The target is a DUF6894 domain-containing protein from Rhizobium.

Target sequence: MLYYFNLCSDDWIDIDQQGVDLPTLEDARREADRAAREMVAELVLENRRIDGLRFEIADQDGNRLETVRFRDVIRFE

Starting minibinder sequence: ERTIVRWVEVPFDPERAEALAARVRAMVDASPLGRYVDSVDVAYPRDGDFVVFRFYVRGDDPEELREVVREFKRRVRELAARL

This is the structural model for those sequences.
Amino acid sequence: MLYYFNLCSDDWIDIDQQGVDLPTLEDARREADRAAREMVAELVLENRRIDGLRFEIADQDGNRLETVRFRDVIRFE
Amino acid sequence: ERTIVRWVEVPFDPERAEALAARVRAMVDASPLGRYVDSVDVAYPRDGDFVVFRFYVRGDDPEELREVVREFKRRVRELAARL
């Protein structure tokens, strides 16, 4: 199934124009989590804020299926 | 094979984003690593100071794909700094 990964901030949204064919929503969530963790690492090195950043996973009809917040992909404990 | 998507955000004038995108696509097409890249899209807020590239990459080995993406991130940032 095609899953669309929209990169969202408080001010702007990068809409995934193509989508990615993945077997399940769990796979899509895992891919968004991996991408977010990589981006968070870069943002930390650049001393940039991550609050407000998230992926909104959507289906082909634009229905929001899941939200993956960048602040939630890091372990603090 | 699997396809993944990765994002590269670069400080850059959005009014020049399409010129940078053309250079990025040409660089991908010229690189042997470009064989892993299905496509690159560009997006940017009109009133912002950055540009985002979405790389759709395909391959068999997730660690190899991660390394390819890391290298293209570096090259995109290098290219933007020159323009």
């Amino acid at each position: 199934m095609l899953y669309y990964f929209n990169l969202c901030s408080d001010d702007w949204i990068d809409i995934d124009q193509q989508g990615v064919d993945l077997p399940t929503l769990e796979d899509a969530r895992r891919e968004a989590d991996r991408a977010a963790r990589e981006m968070v690492a870069e943002l930390v090195l650049e001393n940039r804020r991550i609050d407000g950043l998230r992926f909104e996973i959507a289906d082909q009809d634009g229905n929001r299926l899941e939200t993956v917040r960048f602040r939630d992909v890091i372990r603090f404990e | 094979e699997r396809t993944i998507v990765r994002w590269v955000e670069v400080p850059f004038d959005p009014e020049r984003a399409e010129a940078l995108a053309a250079r990025v696509r040409a660089m991908v097409d010229a690189s042997p690593l470009g064989r892993y890249v299905d496509s690159v899209d560009v997006a940017y807020p009109r009133d912002g100071d950055f540009v985002v590239f979405r790389f759709y990459v395909r391959g068999d080995d997730p660690e190899e794909l991660r390394e390819v993406v890391r290298e293209f991130k570096r090259r995109v940032r290098e290219l933007a700094a020159r323009l």

All structures and binding effects described here come from computation rather than measurement.

## Step 1: D41L and Y56F

The predicted affinity conferred by D41L and Y56F trails that of the starting design, which remains the template. On binder strand 2, D41 hydrogen-bonds to target Q18, whereas leucine finds no stable partner. On strand 3, F56 still rests against target Q18 and V20 but lacks the hydroxyl that bonded to D16. This patch seems to prefer polar partners, although either substitution could be responsible.

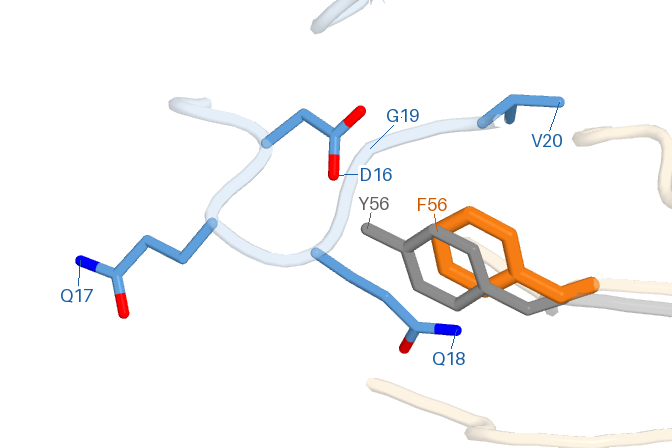
Y56F near target D16, Q18 and V20, with the old side chain gray, the new one orange and target residues blue. In every panel, a dashed line is a polar contact in that particular model; some don't hold up in repeat predictions, and the text doesn't count them.

## Step 2: D41Y and R54F

The D41Y/R54F variant's engagement with the target is predicted to fade sharply, and no reliable binding geometry emerges. In the template, R54 on strand 3 forms a salt bridge with target D14, hydrogen-bonds to the I15 backbone and lies against D16. Phenylalanine can make neither polar interaction, and a bulky tyrosine may also disturb the link from position 41 to target Q18.

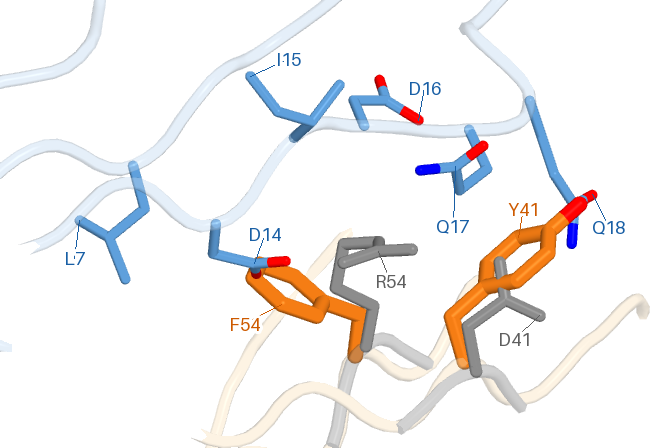
R54F and D41Y laid onto the template's pose, near target D14, I15, D16 and Q18.

## Step 3: V5E and R66N

The verdict on V5E with R66N is much poorer predicted binding, without a dependable pose. V5, on binder strand 1, sits against target F5 and V20, a hydrophobic surface where a carboxylate would probably be costly to bury. R66, on binder helix 3, only grazes target E38, making V5E the likelier cause.

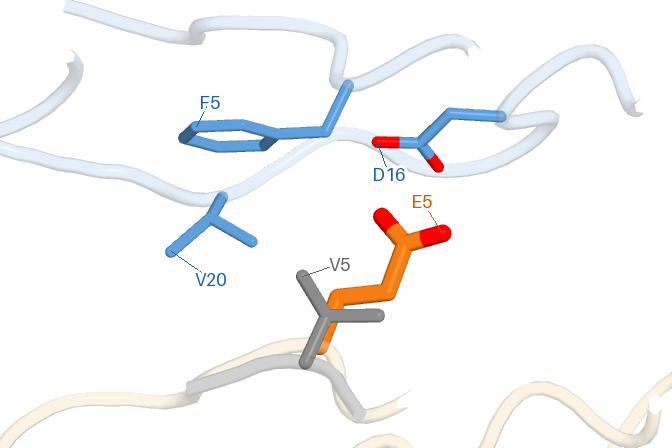
V5E laid onto the template's pose, near target F5, D16 and V20.

## Step 4: F50P and R58V

With F50P and R58V applied, binding is predicted to be enhanced, and this variant becomes the template. Binder loop position 50 touches target W12 before and after, while position 58 on strand 3 has no persistent contact in either form. Elsewhere, binder E9 gains a backbone hydrogen bond and packing with target R48, although other contacts lapse, including the salt bridge from binder R2 to target E31. Proline may stiffen the loop favorably, but the local contacts do not explain the gain.

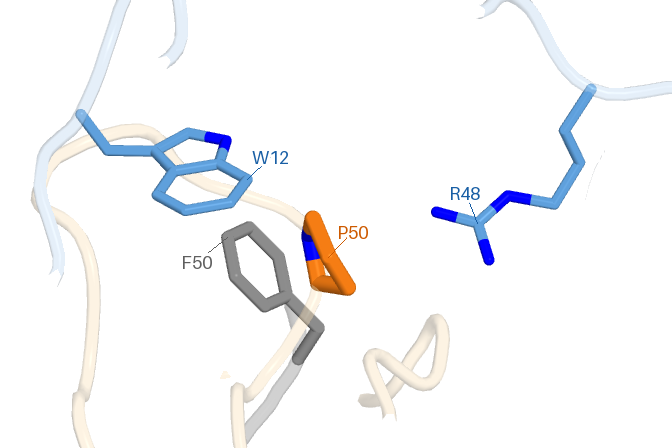
F50P beside target W12 and R48.

## Step 5: E9P and V69K

The computed affinity conferred by E9P and V69K falls far below the template's. E9, on binder strand 1, holds target R48 through a salt bridge and a backbone hydrogen bond. Proline, with neither a charge nor an amide hydrogen, meets target E42 and L43 instead, and binder W7 loses its hydrogen bond to target D14. The new K69 on helix 3 merely brushes target E38, so a disturbed strand is the more plausible cause.

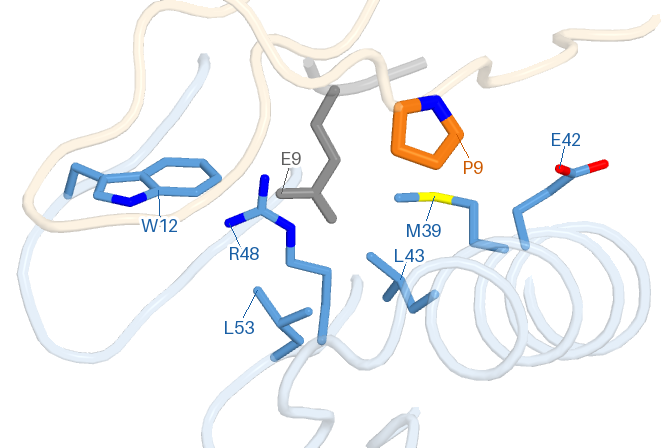
E9P among target M39, E42, L43 and R48.

## Step 6: W7M and E9F

The W7M/E9F variant's engagement with the target is expected to weaken. W7, on binder strand 1, fills a hydrophobic pocket formed by target F5, L7, A35, M39 and F55, and hydrogen-bonds to D14. Methionine keeps no lasting contact, binder F9 only skims target R48, and the binder shifts position. The large indole ring may anchor the pose, but the simultaneous loss of E9 prevents a clean attribution.

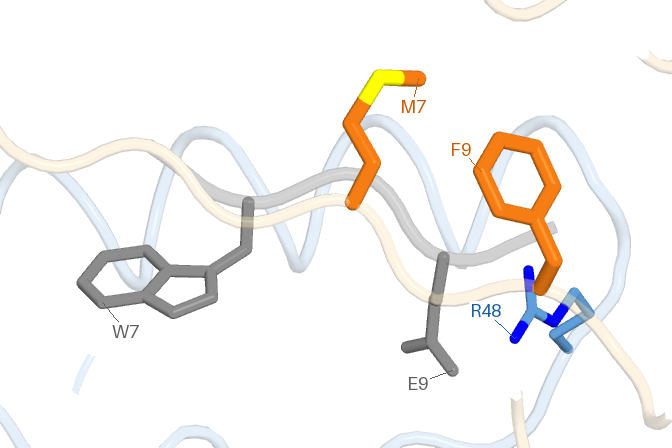
W7M and E9F near target R48, with the old binder laid onto the new pose.

## Step 7: Y56N and R66D

For Y56N with R66D, the prediction is far poorer binding, with no well-defined complex. Asparagine is probably too short to reproduce the hydrogen bond from binder Y56 to target D16, and it has no ring to lay against Q18. R66D removes a positive charge close to target R34, which looks favorable in principle, but any such benefit fails to rescue the pair.

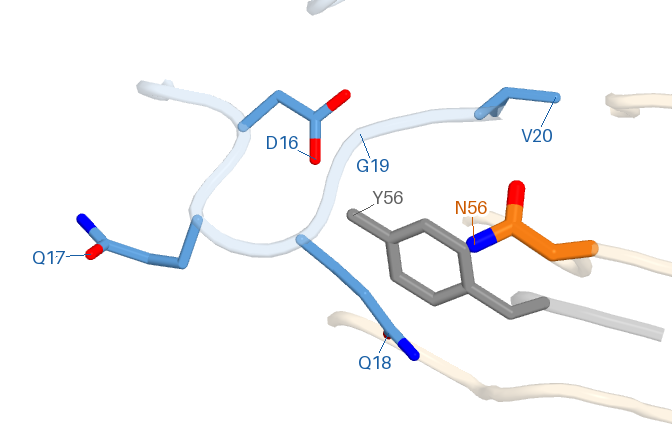
Y56N near target D16, Q18 and V20.

## Step 8: E9F and R66A

With E9F and R66A applied, modelled binding is reduced. Binder F9 nestles among target L7, W12, M39 and L53 but gives up the bonds to R48, while binder A66 no longer reaches target R34. The new hydrophobic contacts may be worth less than the polar pairing they replace, although shortening R66 could also contribute.

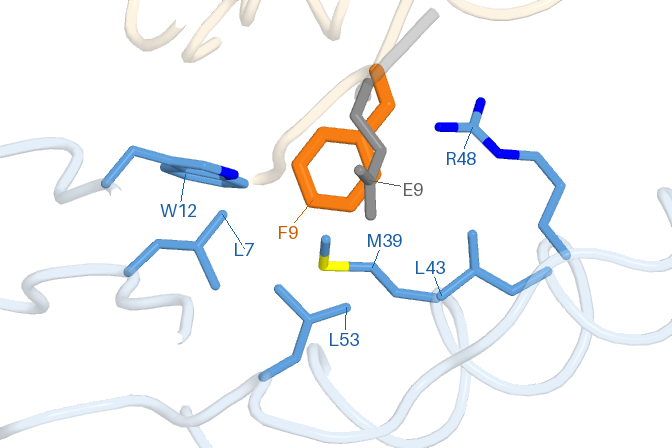
E9F among target L7, W12, M39, R48 and L53.

## Step 9: R54M and R66K

The affinity predicted for R54M with R66K lags far behind the template's, and the binder cannot be placed with confidence. Lysine preserves the charge at binder position 66, so suspicion falls on R54M. Methionine is long and flexible, but lacks the guanidinium group suited to target D14 and the I15 backbone.

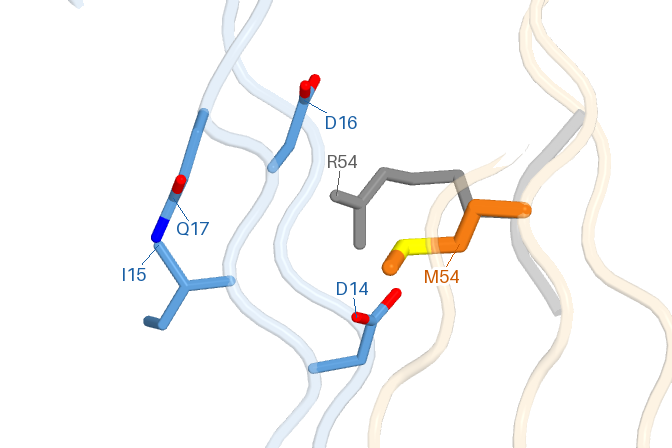
R54M laid onto the template's pose, near target D14, I15 and D16.

## Step 10: T3Y and W7V

The T3Y/W7V variant's computed engagement with the target drops steeply. Binder V7 still touches target L7 and M39, but loses F5, A35, F55 and the hydrogen bond to D14. Earlier on strand 1, T3 made only glancing contact with target V20, and tyrosine finds no firm hold. An underfilled pocket is the likeliest explanation, and binder E9 also loosens its grip on target R48.

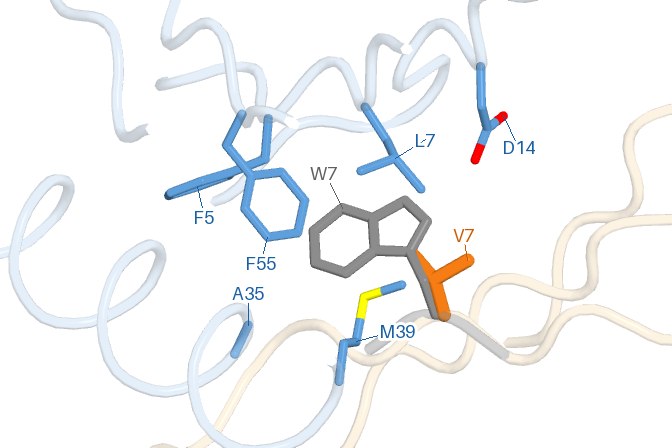
W7V among target F5, L7, D14, A35, M39 and F55.

## Step 11: V5E and P45S

The net result of V5E with P45S is much weaker predicted binding, with no trustworthy pose. In the template, V5 lies against target V20, and the loop residue P45 against target W12. Both substitutions make a nonpolar contact residue polar. The echo of step 3 strengthens the case against glutamate at position 5, though it is never tested alone.

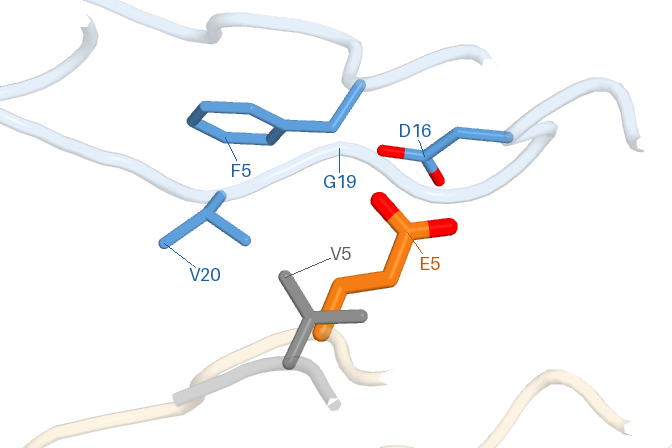
V5E superimposed on the template's pose, beside target F5, G19 and V20.

## Step 12: P11T and R54T

With P11T and R54T applied, binding is expected to be greatly reduced. The binder adopts a different pose, in which loop position 11 meets target D11 rather than R48, and its T54 has no stable partner. Short and uncharged, threonine presumably cannot replace the arginine's tether to target D14.

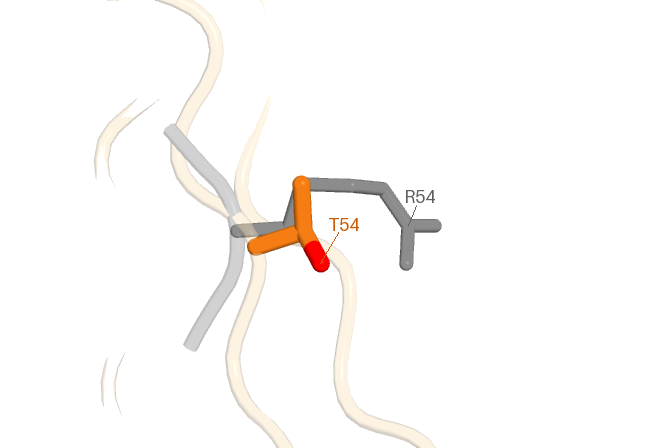
R54T, with the old binder laid onto the new pose.

## Step 13: S39T and R54N

The modelled affinity conferred by S39T and R54N falls well short of the template's, and no convincing complex forms. On binder strand 2, threonine retains a hydroxyl like the one S39 offers target Q18. Asparagine is the more drastic change, sacrificing both reach and charge, which suggests that polarity alone is insufficient at position 54.

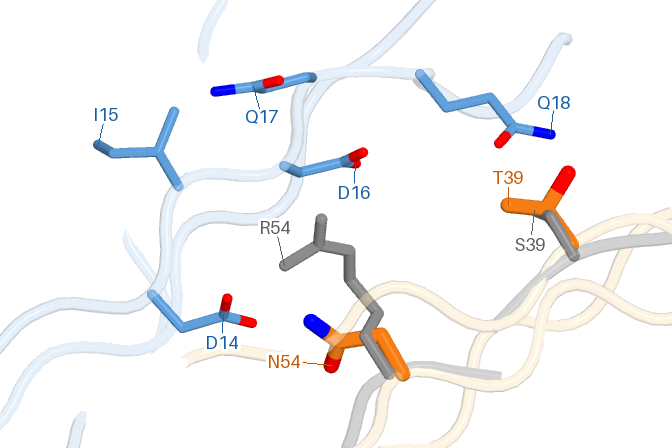
R54N and S39T laid onto the template's pose, near target D14, D16 and Q18.

## Step 14: E1S and D38S

The E1S/D38S variant's engagement with the target is predicted to intensify, and it becomes the template. Binder E1, at the N-terminus, has no regular contact, D38 on strand 2 only brushes target Q18, and neither serine engages the target consistently. Direct contacts therefore do not explain the gain, though shedding negative charge might ease repulsion from this acidic target.

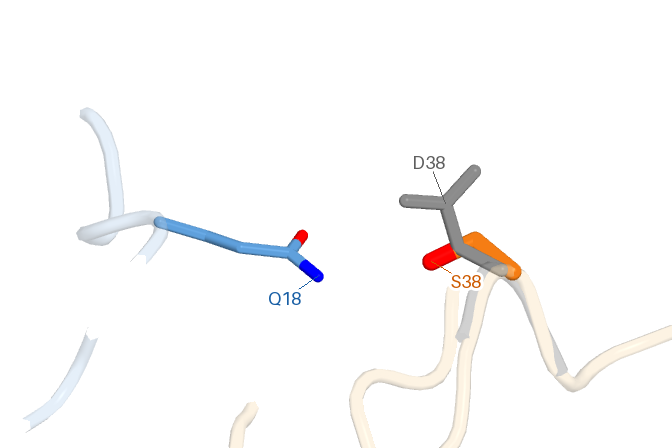
D38S near target Q18.

## Step 15: E15R and P50F

On balance, E15R with P50F leaves predicted binding about the same, so the template is retained. Position 15, on binder helix 1, has no steady partner either way, and the restored F50 touches target W12 as proline did. Binder K73 gains a salt bridge to target E38, while binder E9 loses its backbone bond to target R48. These shifts may offset each other, and proline does not appear essential at position 50.

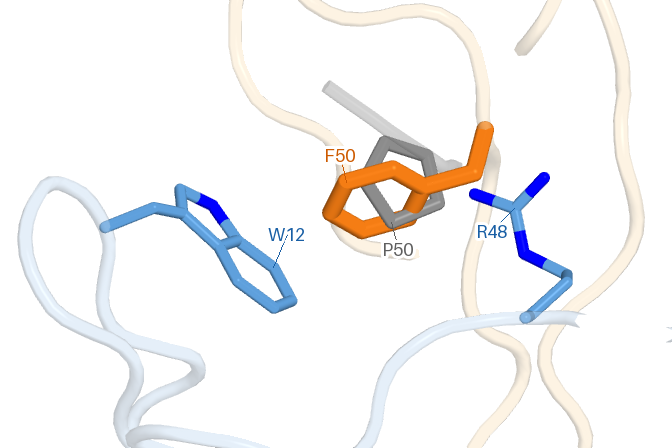
P50F beside target W12 and R48.

## Step 16: E9P and P50F

With E9P and P50F applied, computed binding is severely reduced. Binder P9 abandons target R48 for M39, E42 and L43, while binder F50 moves from target W12 to R48. Binder W7 again loses its hydrogen bond to target D14. Since P50F is tolerated in step 15 and E9P accompanies a similar drop in step 5, proline at position 9 is the probable cause.

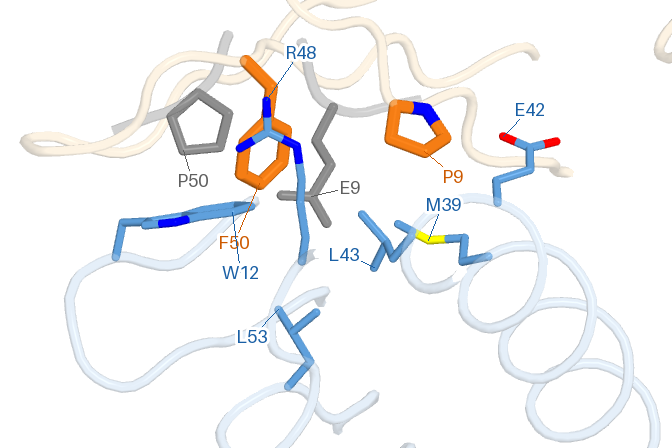
E9P and P50F among target W12, M39, E42, L43 and R48.

## The final design and the target's preferences

The best design is the template from step 14, which carries E1S, D38S, F50P and R58V. Its interface is modelled with confidence, and it is predicted to bind far better than the starting design.

Final sequence: SRTIVRWVEVPFDPERAEALAARVRAMVDASPLGRYVSSVDVAYPRDGDPVVFRFYVVGDDPEELREVVREFKRRVRELAARL

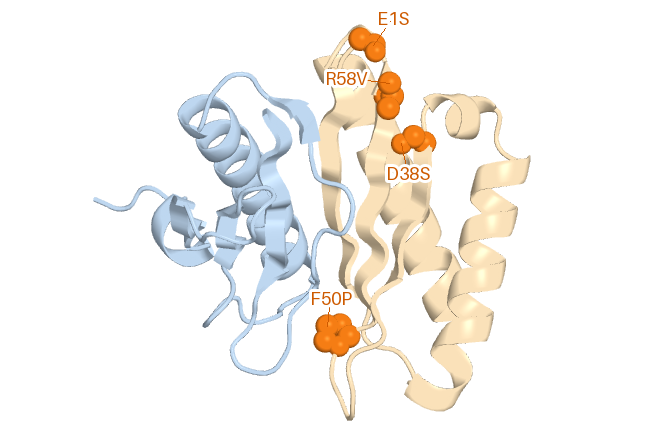
The final complex, with the target pale blue, the binder pale orange and side chains that differ from the start as orange spheres.

Because every step pairs substitutions, preferences at single positions are inferences. On binder strand 1, the predictions favor a nonpolar residue at position 5 against target V20, tryptophan at 7 in the hydrophobic pocket, and glutamate at 9 beside target R48. On strands 2 and 3, they favor arginine at 54 for target D14 and the I15 backbone, tyrosine at 56 for target D16, and small hydrogen-bonding residues at 39 and 41 for target Q18. Binder P45, P50 and V52 cover target W12, while binder R2, R6, K73 and R77, never varied, form salt bridges with the target's helical glutamates.

The predictions disfavor a negative charge at binder position 5, smaller residues at 7, phenylalanine and especially proline at 9, uncharged residues at 54, and loss of the tyrosine at 56. They favor keeping this core intact and making changes at its periphery, such as removing acidic residues that have no firm partner on the target.